# Case study: a minibinder against OARD1

The target is ADP-ribose glycohydrolase OARD1 from Neognathae.

Target sequence: MRTRRCGSTLILSRVLQVPPLSVSRTRFRGATEAFTIAHVTMATHVQEQGEQIKCVKGDLFSCPPTDALAHCISEDCRMGAGIAVLFKKKFGGVQELLDQQKKTGEVAVLQRDDRYIYYLITKKKVSHKPTYEDMRKSLEAMKTHCLNNGVTDISMPKIGCGLDRLDWDKVSAILGEVFEGTDIKITVYTL

Starting minibinder sequence: DIYDELMNSMSEEQRKILEELHEEDPEDAEEFIKDYFLQKYGDELENPDEVWEEVKEEFKEDFQ

Co-folded model of the target and the binder:
């Protein structure tokens, strides 16, 4: 997935053809058959690898207005630092989020302008550091909400990688693992 | 200059929000820009905390 396109390597079952490509009975006379088979396999392989998670350099809020958005906050919903401030300014809803009483490992949700805004609850207080396990749990909760509500496209920043000091390689691997097997597309906006 | 690159990577809306944060509480504004700095340069720099101290001083001077 784009954890692959963001510099990560993803594992997928995109090579479904017989392993002995060179001994396939589908070879034509001469080199044409081998070239054709290799070309088709390469094209299919690249197409599937390239689509679920991608990185885009730019402003997150320039994403398609129909995309769901996601970012991380603490249980206290303070949203006083980093990109959380932008979400607070743009969408408000601090009391609405507090009323949901979500805990670390869960997700709070606002609906704005006919799209969902996901608030991954990854830590108890704003000054704490999230764990990868709580990040994974929150992402699983978001996936479940997406599947139940028909969300197919999510835009997000490099979650966990600013003040939270998580390693993007590990976070992006978790993203790929959680969303594997779904048709949900994730776009990660980098600066 | 890393500070200049960082500020140029922000949209006008983001800079306006940073200015509003600074008027409300300069420490919140500092954390806002630190988050952006770490997202952009944290993986690229061997010593991001040292570089951040320089960027932080430029931010303080620019907004004073």
């Amino acid at each position: 997935m784009r954890t692959r396109r963001c510099g990560s390597t993803l594992i997928l079952s995109r090579v479904l053809q017989v392993p002995p490509l060179s001994v396939s009975r589908t070879r034509f006379r001469g080199a044409t058959e081998a070239f054709t088979i290799a070309h088709v396999t390469m094209a299919t392989h690249v197409q599937e690898q390239g689509e679920q998670i991608k990185c885009v350099k730019g402003d997150l809020f320039s994403c398609p207005p129909t995309d769901a958005l996601a970012h991380c906050i603490s249980e206290d919903c303070r949203m006083g630092a980093g990109i959380a401030v932008l979400f607070k300014k743009k969408f408000g809803g601090v009391q609405e989020l507090l009323d949901q009483q979500k805990k670390t490992g869960e997700v709070a949700v606002l609906q704005r302008d006919d799209r969902y805004i996901y608030y991954l609850i990854t830590k108890k207080k704003v000054s704490h550091k999230p764990t990868y396990e709580d990040m994974r749990k929150s992402l699983e909760a978001m996936k479940t909400h997406c599947l139940n509500n028909g969300v197919t496209d999510i835009s997000m920043p490099k979650i966990g990688c600013g003040l939270d000091r998580l390693d993007w390689d590990k976070v992006s691997a978790i993203l790929g693992e959680v969303f594997e097997g779904t048709d949900i597309k994730i776009t990660v906006y980098t600066l | 200059d890393i500070y200049d690159e960082l500020m140029n990577s922000m949209s006008e809306e983001q800079r306006k929000i940073l200015e509003e944060l600074h008027e409300e509480d300069p420490e919140d504004a500092e954390e806002f820009i630190k988050d952006y700095f770490l997202q952009k340069y944290g993986d690229e720099l061997e010593n991001p905390d040292e570089v951040w101290e320089e960027v932080k001083e430029e931010f303080k001077e620019d907004f004073q």

All structures and outcomes here are computational predictions, not measurements, and real binding may differ.

## 1. Q14->W and D35->W

Together, Q14->W and D35->W are predicted to be neutral. In binder helix 2, Q14 rests against target L86, while tryptophan also reaches D59, F61 and L191, hydrogen bonding to D59. In helix 3, W35 gives up the aspartate's hydrogen bonds to the target backbone at I83 and L163 but packs more broadly, and binder L38 loses its contacts. Gains and losses may cancel. The starting design remains the baseline.

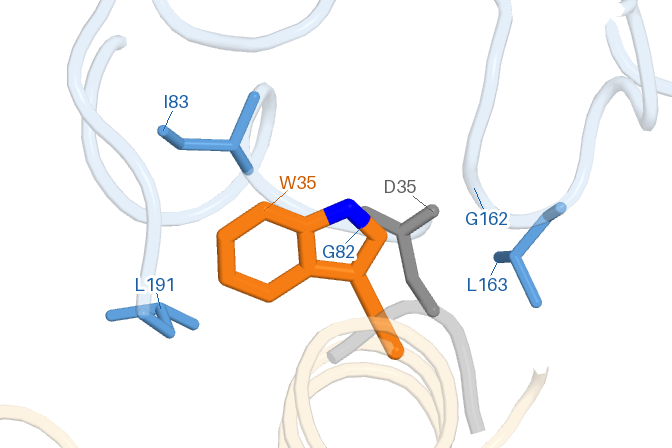
D35->W is shown with the old side chain gray, the new one orange, and target G82, I83, G162, L163 and L191 blue. Here and below, any dashes link polar atoms that lie close in one sampled model; the discussion ignores those that don't recur across predictions.

## 2. I17->V

The I17->V variant is predicted to bind better and becomes the baseline. Both side chains lie against target L86 and K89 from helix 2. Valine keeps the branched, hydrophobic character in a smaller volume and may fit more easily, but the unchanged contacts do not explain the gain.

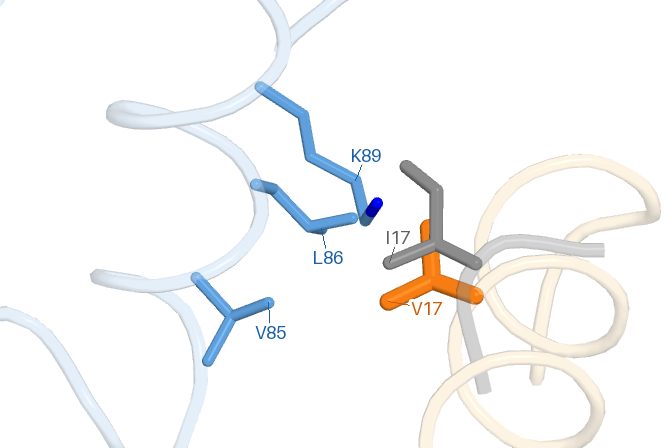
I17->V is shown beside target V85, L86 and K89.

## 3. S11->H, L38->Q and Y41->Q

Combining S11->H, L38->Q and Y41->Q gives a large predicted loss, and the binder cannot be placed reliably. In the baseline, loop residue S11 only grazes target D59, and Y41 in helix 3 has no consistent partner. Binder L38 covers target G162, L163 and R165, so making it polar is a plausible cause, though not an isolated one. The baseline stands.

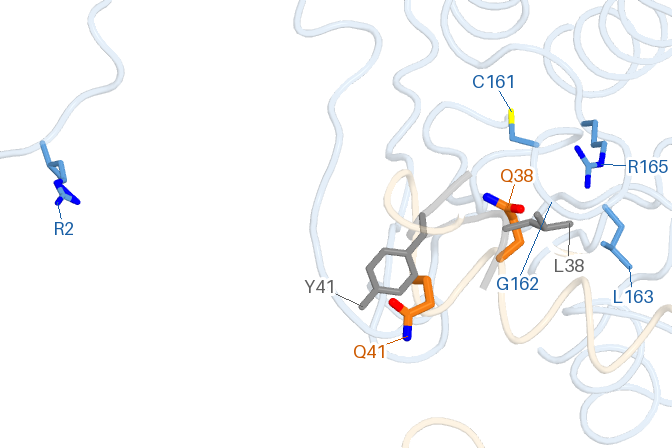
L38->Q and Y41->Q are shown with target R2, C161, G162, L163 and R165.

## 4. E44->R

E44->R leaves the score essentially unchanged and is not retained. Neither side chain at this helix 3 position makes lasting contact with the target, which probably explains why reversing the charge matters so little.

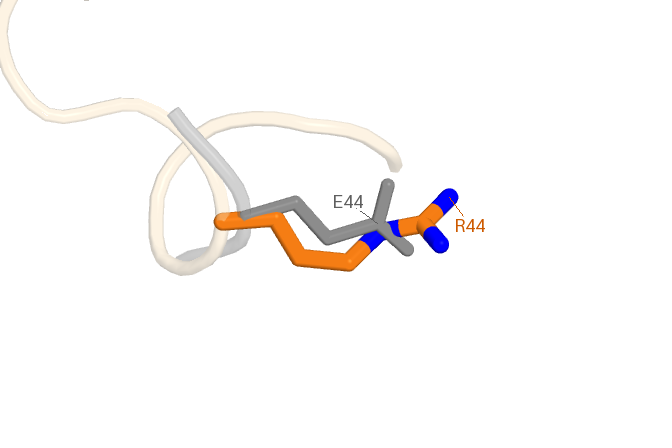
E44->R is shown with the old binder superimposed on the new pose and no target residue near enough to draw.

## 5. D35->V and Y36->S

The helix 3 pair D35->V and Y36->S is computed to be strongly unfavorable, yields no dependable pose, and is dropped. Valine's side chain cannot accept the hydrogen bonds that binder D35 receives from the target backbone at I83 and L163. Serine lacks the ring that binder Y36 sets against target L191. Either loss, or both, could be responsible.

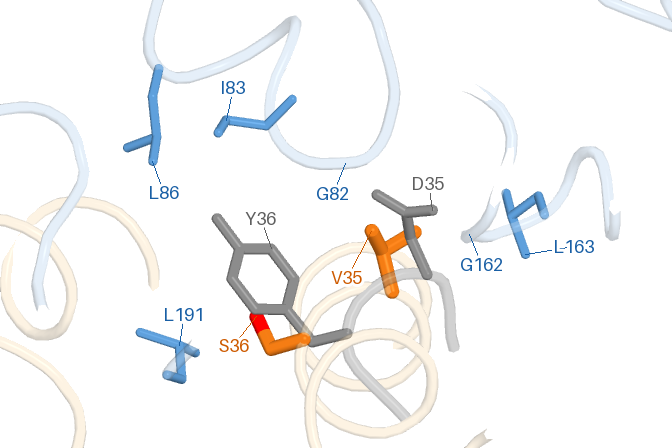
D35->V and Y36->S are shown among target G82, I83, L86, G162, L163 and L191.

## 6. Q39->S

On its own, Q39->S is predicted to be highly deleterious, leaving the binding mode uncertain and the baseline unchanged. Q39 in helix 3 only brushes target P157, K158, C161, G162 and L191, so its contacts hardly account for the size of the effect. Perhaps a long side chain fills space here that serine leaves empty; serine is also less favorable in a helix.

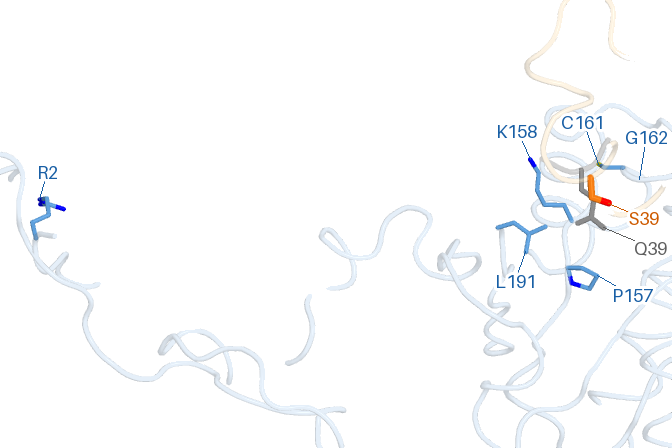
Q39->S is shown with target R2, P157, K158, C161, G162 and L191.

## 7. Y36->F and E44->V

Y36->F with E44->V brings a large predicted gain, and both enter the baseline. Binder Y36 packs against target L191, whereas F36 reaches I83 as well. Removing the hydroxyl plausibly lets the ring settle among these aliphatic side chains without burying a polar group. Elsewhere, binder S11 gains a hydrogen bond to target D59 and binder Q39 one to the backbone of target K158, while binder E13 loses its salt bridge to target K90. V44 has no regular target partner, which points to F36 without proving it responsible.

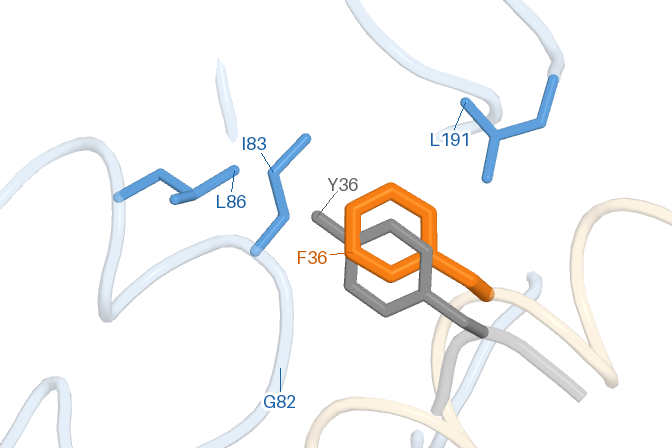
Y36->F is shown beside target G82, I83, L86 and L191.

## 8. D35->E and Q39->M

The variant carrying D35->E and Q39->M is level with the baseline by the score and is not adopted. Binder E35 preserves the carboxylate and its hydrogen bonds to the target backbone at I83 and L163. Binder M39 exchanges a backbone hydrogen bond at target K158 for packing against P157, K158 and G162. Both mutations appear tolerated, although opposing effects could be hidden.

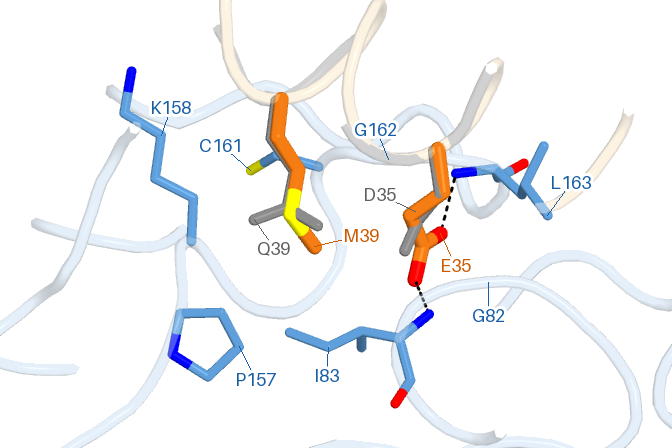
D35->E and Q39->M are shown with target G82, I83, P157, K158, G162 and L163.

## 9. K34->I, Q39->I and K40->G

With K34->I, Q39->I and K40->G, the binder is predicted to bind far worse and has no well-defined placement. The mutations remove like-charge pairings, binder K34 with target R165 and binder K40 with target K57. They also remove the side chains at 39 and 40, positions that hydrogen bond to the target backbone at K158 and L191. Glycine may additionally destabilize helix 3. These effects cannot be separated, and none of the mutations is kept.

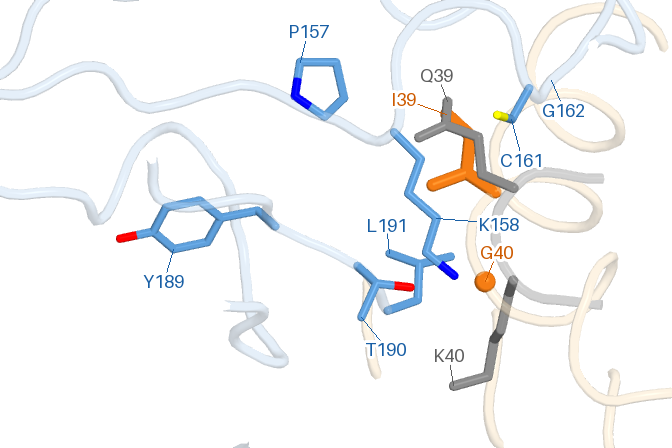
Q39->I and K40->G are shown near target P157, K158, Y189, T190 and L191.

## 10. K34->E and L38->Y

K34->E and L38->Y are jointly predicted to be beneficial and are carried forward. Binder E34 still rests on target L163 but forms a salt bridge with R165, where lysine presented a like charge. Binder Y38 keeps the leucine's contacts with target G162 and R165 but not L163, and binder D49 loses its bridge to R165. A carboxylate and an aromatic ring both suit arginine's flat, cationic end, so either mutation may contribute.

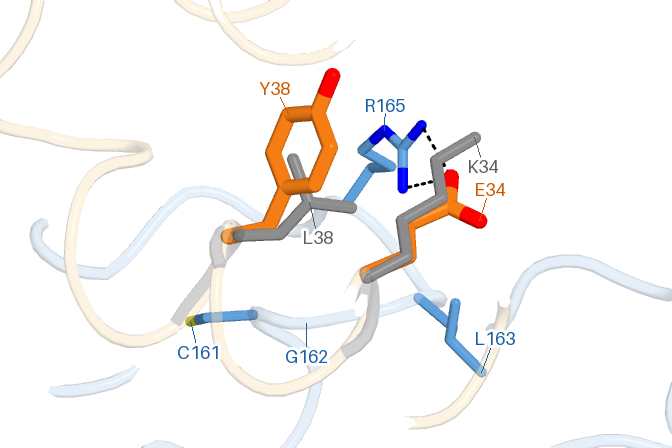
K34->E and L38->Y are shown with target C161, G162, L163 and R165.

## 11. E31->Y and K40->E

E31->Y plus K40->E is inferior by the score, so the baseline holds. In helix 3, Y31 retains contact with target A81 and adds L163. Binder E40 keeps the interactions with target L191 and ends the like-charge pairing with K57, without forming a salt bridge. However, binder F36 loses target I83 and L86, and binder Q14 loses a hydrogen bond to target D59. These indirect losses may outweigh the local gains.

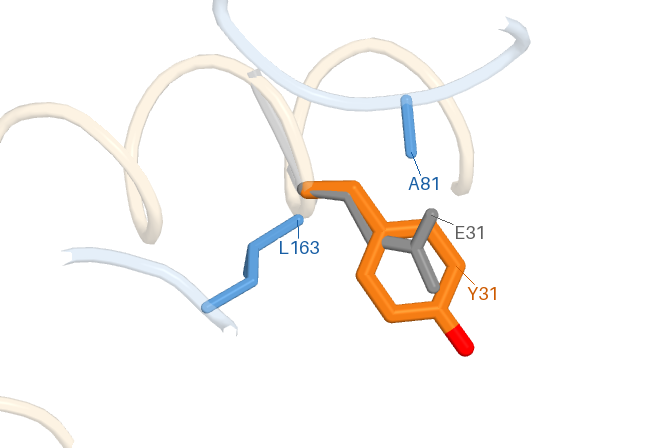
E31->Y is shown beside target A81 and L163.

## 12. F36->Y and Y38->L

The reversions F36->Y and Y38->L produce a large predicted loss and are discarded. Binder L38 regains target L163, and the salt bridges from binder E13 and D49 return. Binder Y36, however, keeps only target L191, losing I83 and L86, and the hydrogen bonds from binder S11 and Q14 to target D59 disappear. Read alongside variant 7, this suggests that the nonpolar ring at 36 matters more than those salt bridges.

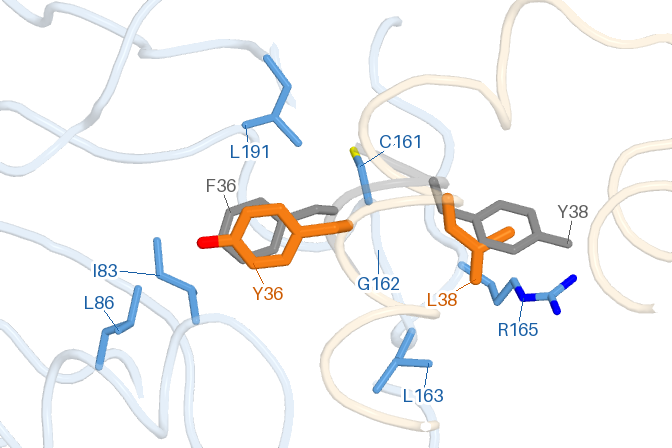
F36->Y and Y38->L are shown with target I83, L86, G162, L163, R165 and L191.

## 13. M10->L, Q14->S and Q39->M

The set M10->L, Q14->S and Q39->M is computed to be favorable and becomes the baseline. Binder loop position 10 skims target L191 with either residue. Binder positions 14 and 11 lose their hydrogen bonds to target D59, while binder E13 recovers its bridge to target K90. Binder M39 trades a backbone hydrogen bond for packing on target I83, P157 and K158, a surface suited to a flexible, nonpolar chain. Since Q39->M was also part of neutral variant 8, the gain may depend on the surrounding mutations.

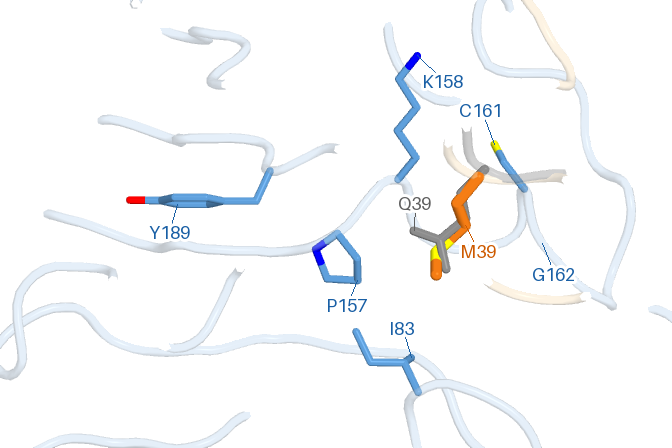
Q39->M is shown among target I83, P157, K158, C161, G162 and Y189.

## 14. E13->D and F32->Q

Pairing E13->D with F32->Q is predicted to be strongly deleterious, and neither is kept. The shorter D13 in helix 2 no longer bridges to target K90. In helix 3, Q32 hydrogen bonds to the target backbone at G82 but gives up the phenylalanine's contact with L86, and binder F36 loses target I83. Reduced hydrophobic packing is the likelier cause, since variant 7 improves despite losing the same salt bridge.

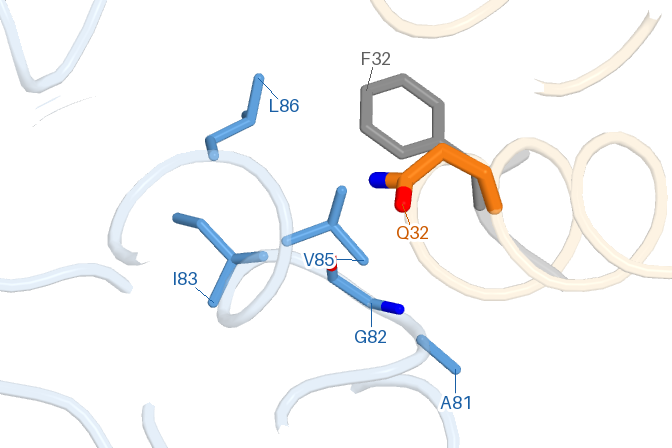
F32->Q is shown with target A81, G82, I83, V85 and L86.

## 15. E13->Y and E20->G

E13->Y and E20->G together give neither a predicted gain nor a loss, and the baseline stays. Binder helix 2 loses its salt bridges to target K90 and K89. In exchange, Y13 lies against target F61, L86 and K90 and hydrogen bonds to the backbone at L86 and K90, which may compensate.

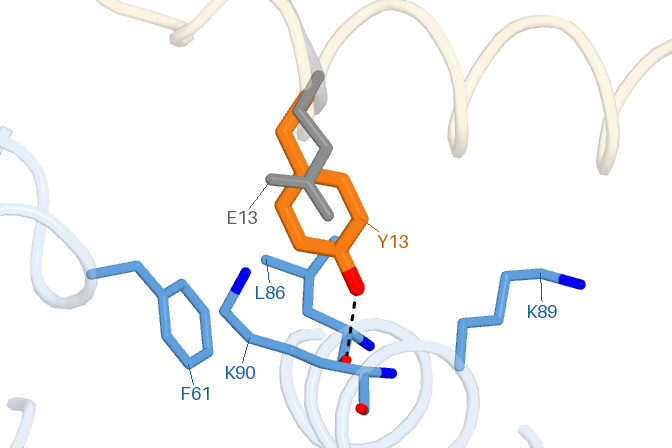
E13->Y is shown beside target F61, L86, K89 and K90.

## What the predictions favor

The best design is variant 13, far superior to the start by the score. It carries M10->L, Q14->S, I17->V, K34->E, Y36->F, L38->Y, Q39->M and E44->V.

Final sequence: DIYDELMNSLSEESRKVLEELHEEDPEDAEEFIEDFFYMKYGDVLENPDEVWEEVKEEFKEDFQ

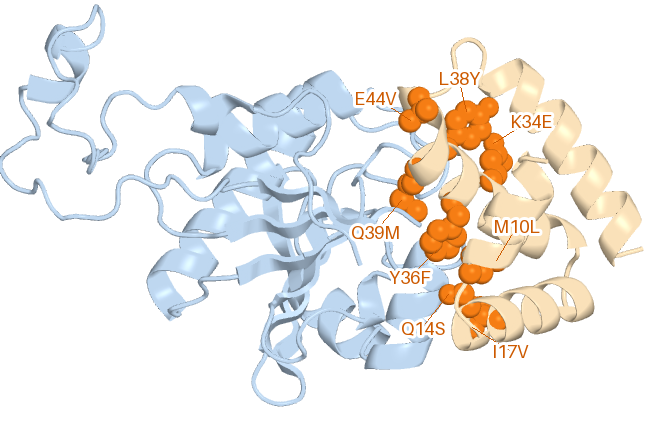
The final complex is shown with the target pale blue, the binder pale orange, and side chains that differ from the start as orange spheres.

The predictions favor a nonpolar center on binder helix 3. F32 covers target G82 and L86, F36 meets target I83, L86 and L191, and a long side chain at 39, here methionine, reaches target P157 and K158. A carboxylate at binder position 35 suits the target backbone at I83 and L163, although tryptophan is tolerated alongside Q14->W.

Around this center, the favored design sets binder E34 and Y38 against target R165, D43 against target K158, and K40 against target L191. Helix 2 supplies aliphatic V17 and L21 for target L86 and V85, with valine preferred to isoleucine at 17. Its salt bridges appear replaceable when other contacts compensate.

The predictions disfavor serine at binder position 39 most directly. Combined mutations also argue against polar side chains at 32 and 36, even tyrosine at the latter, and more tentatively against valine at 35, glutamine at 38, isoleucine at 39 and glycine at 40.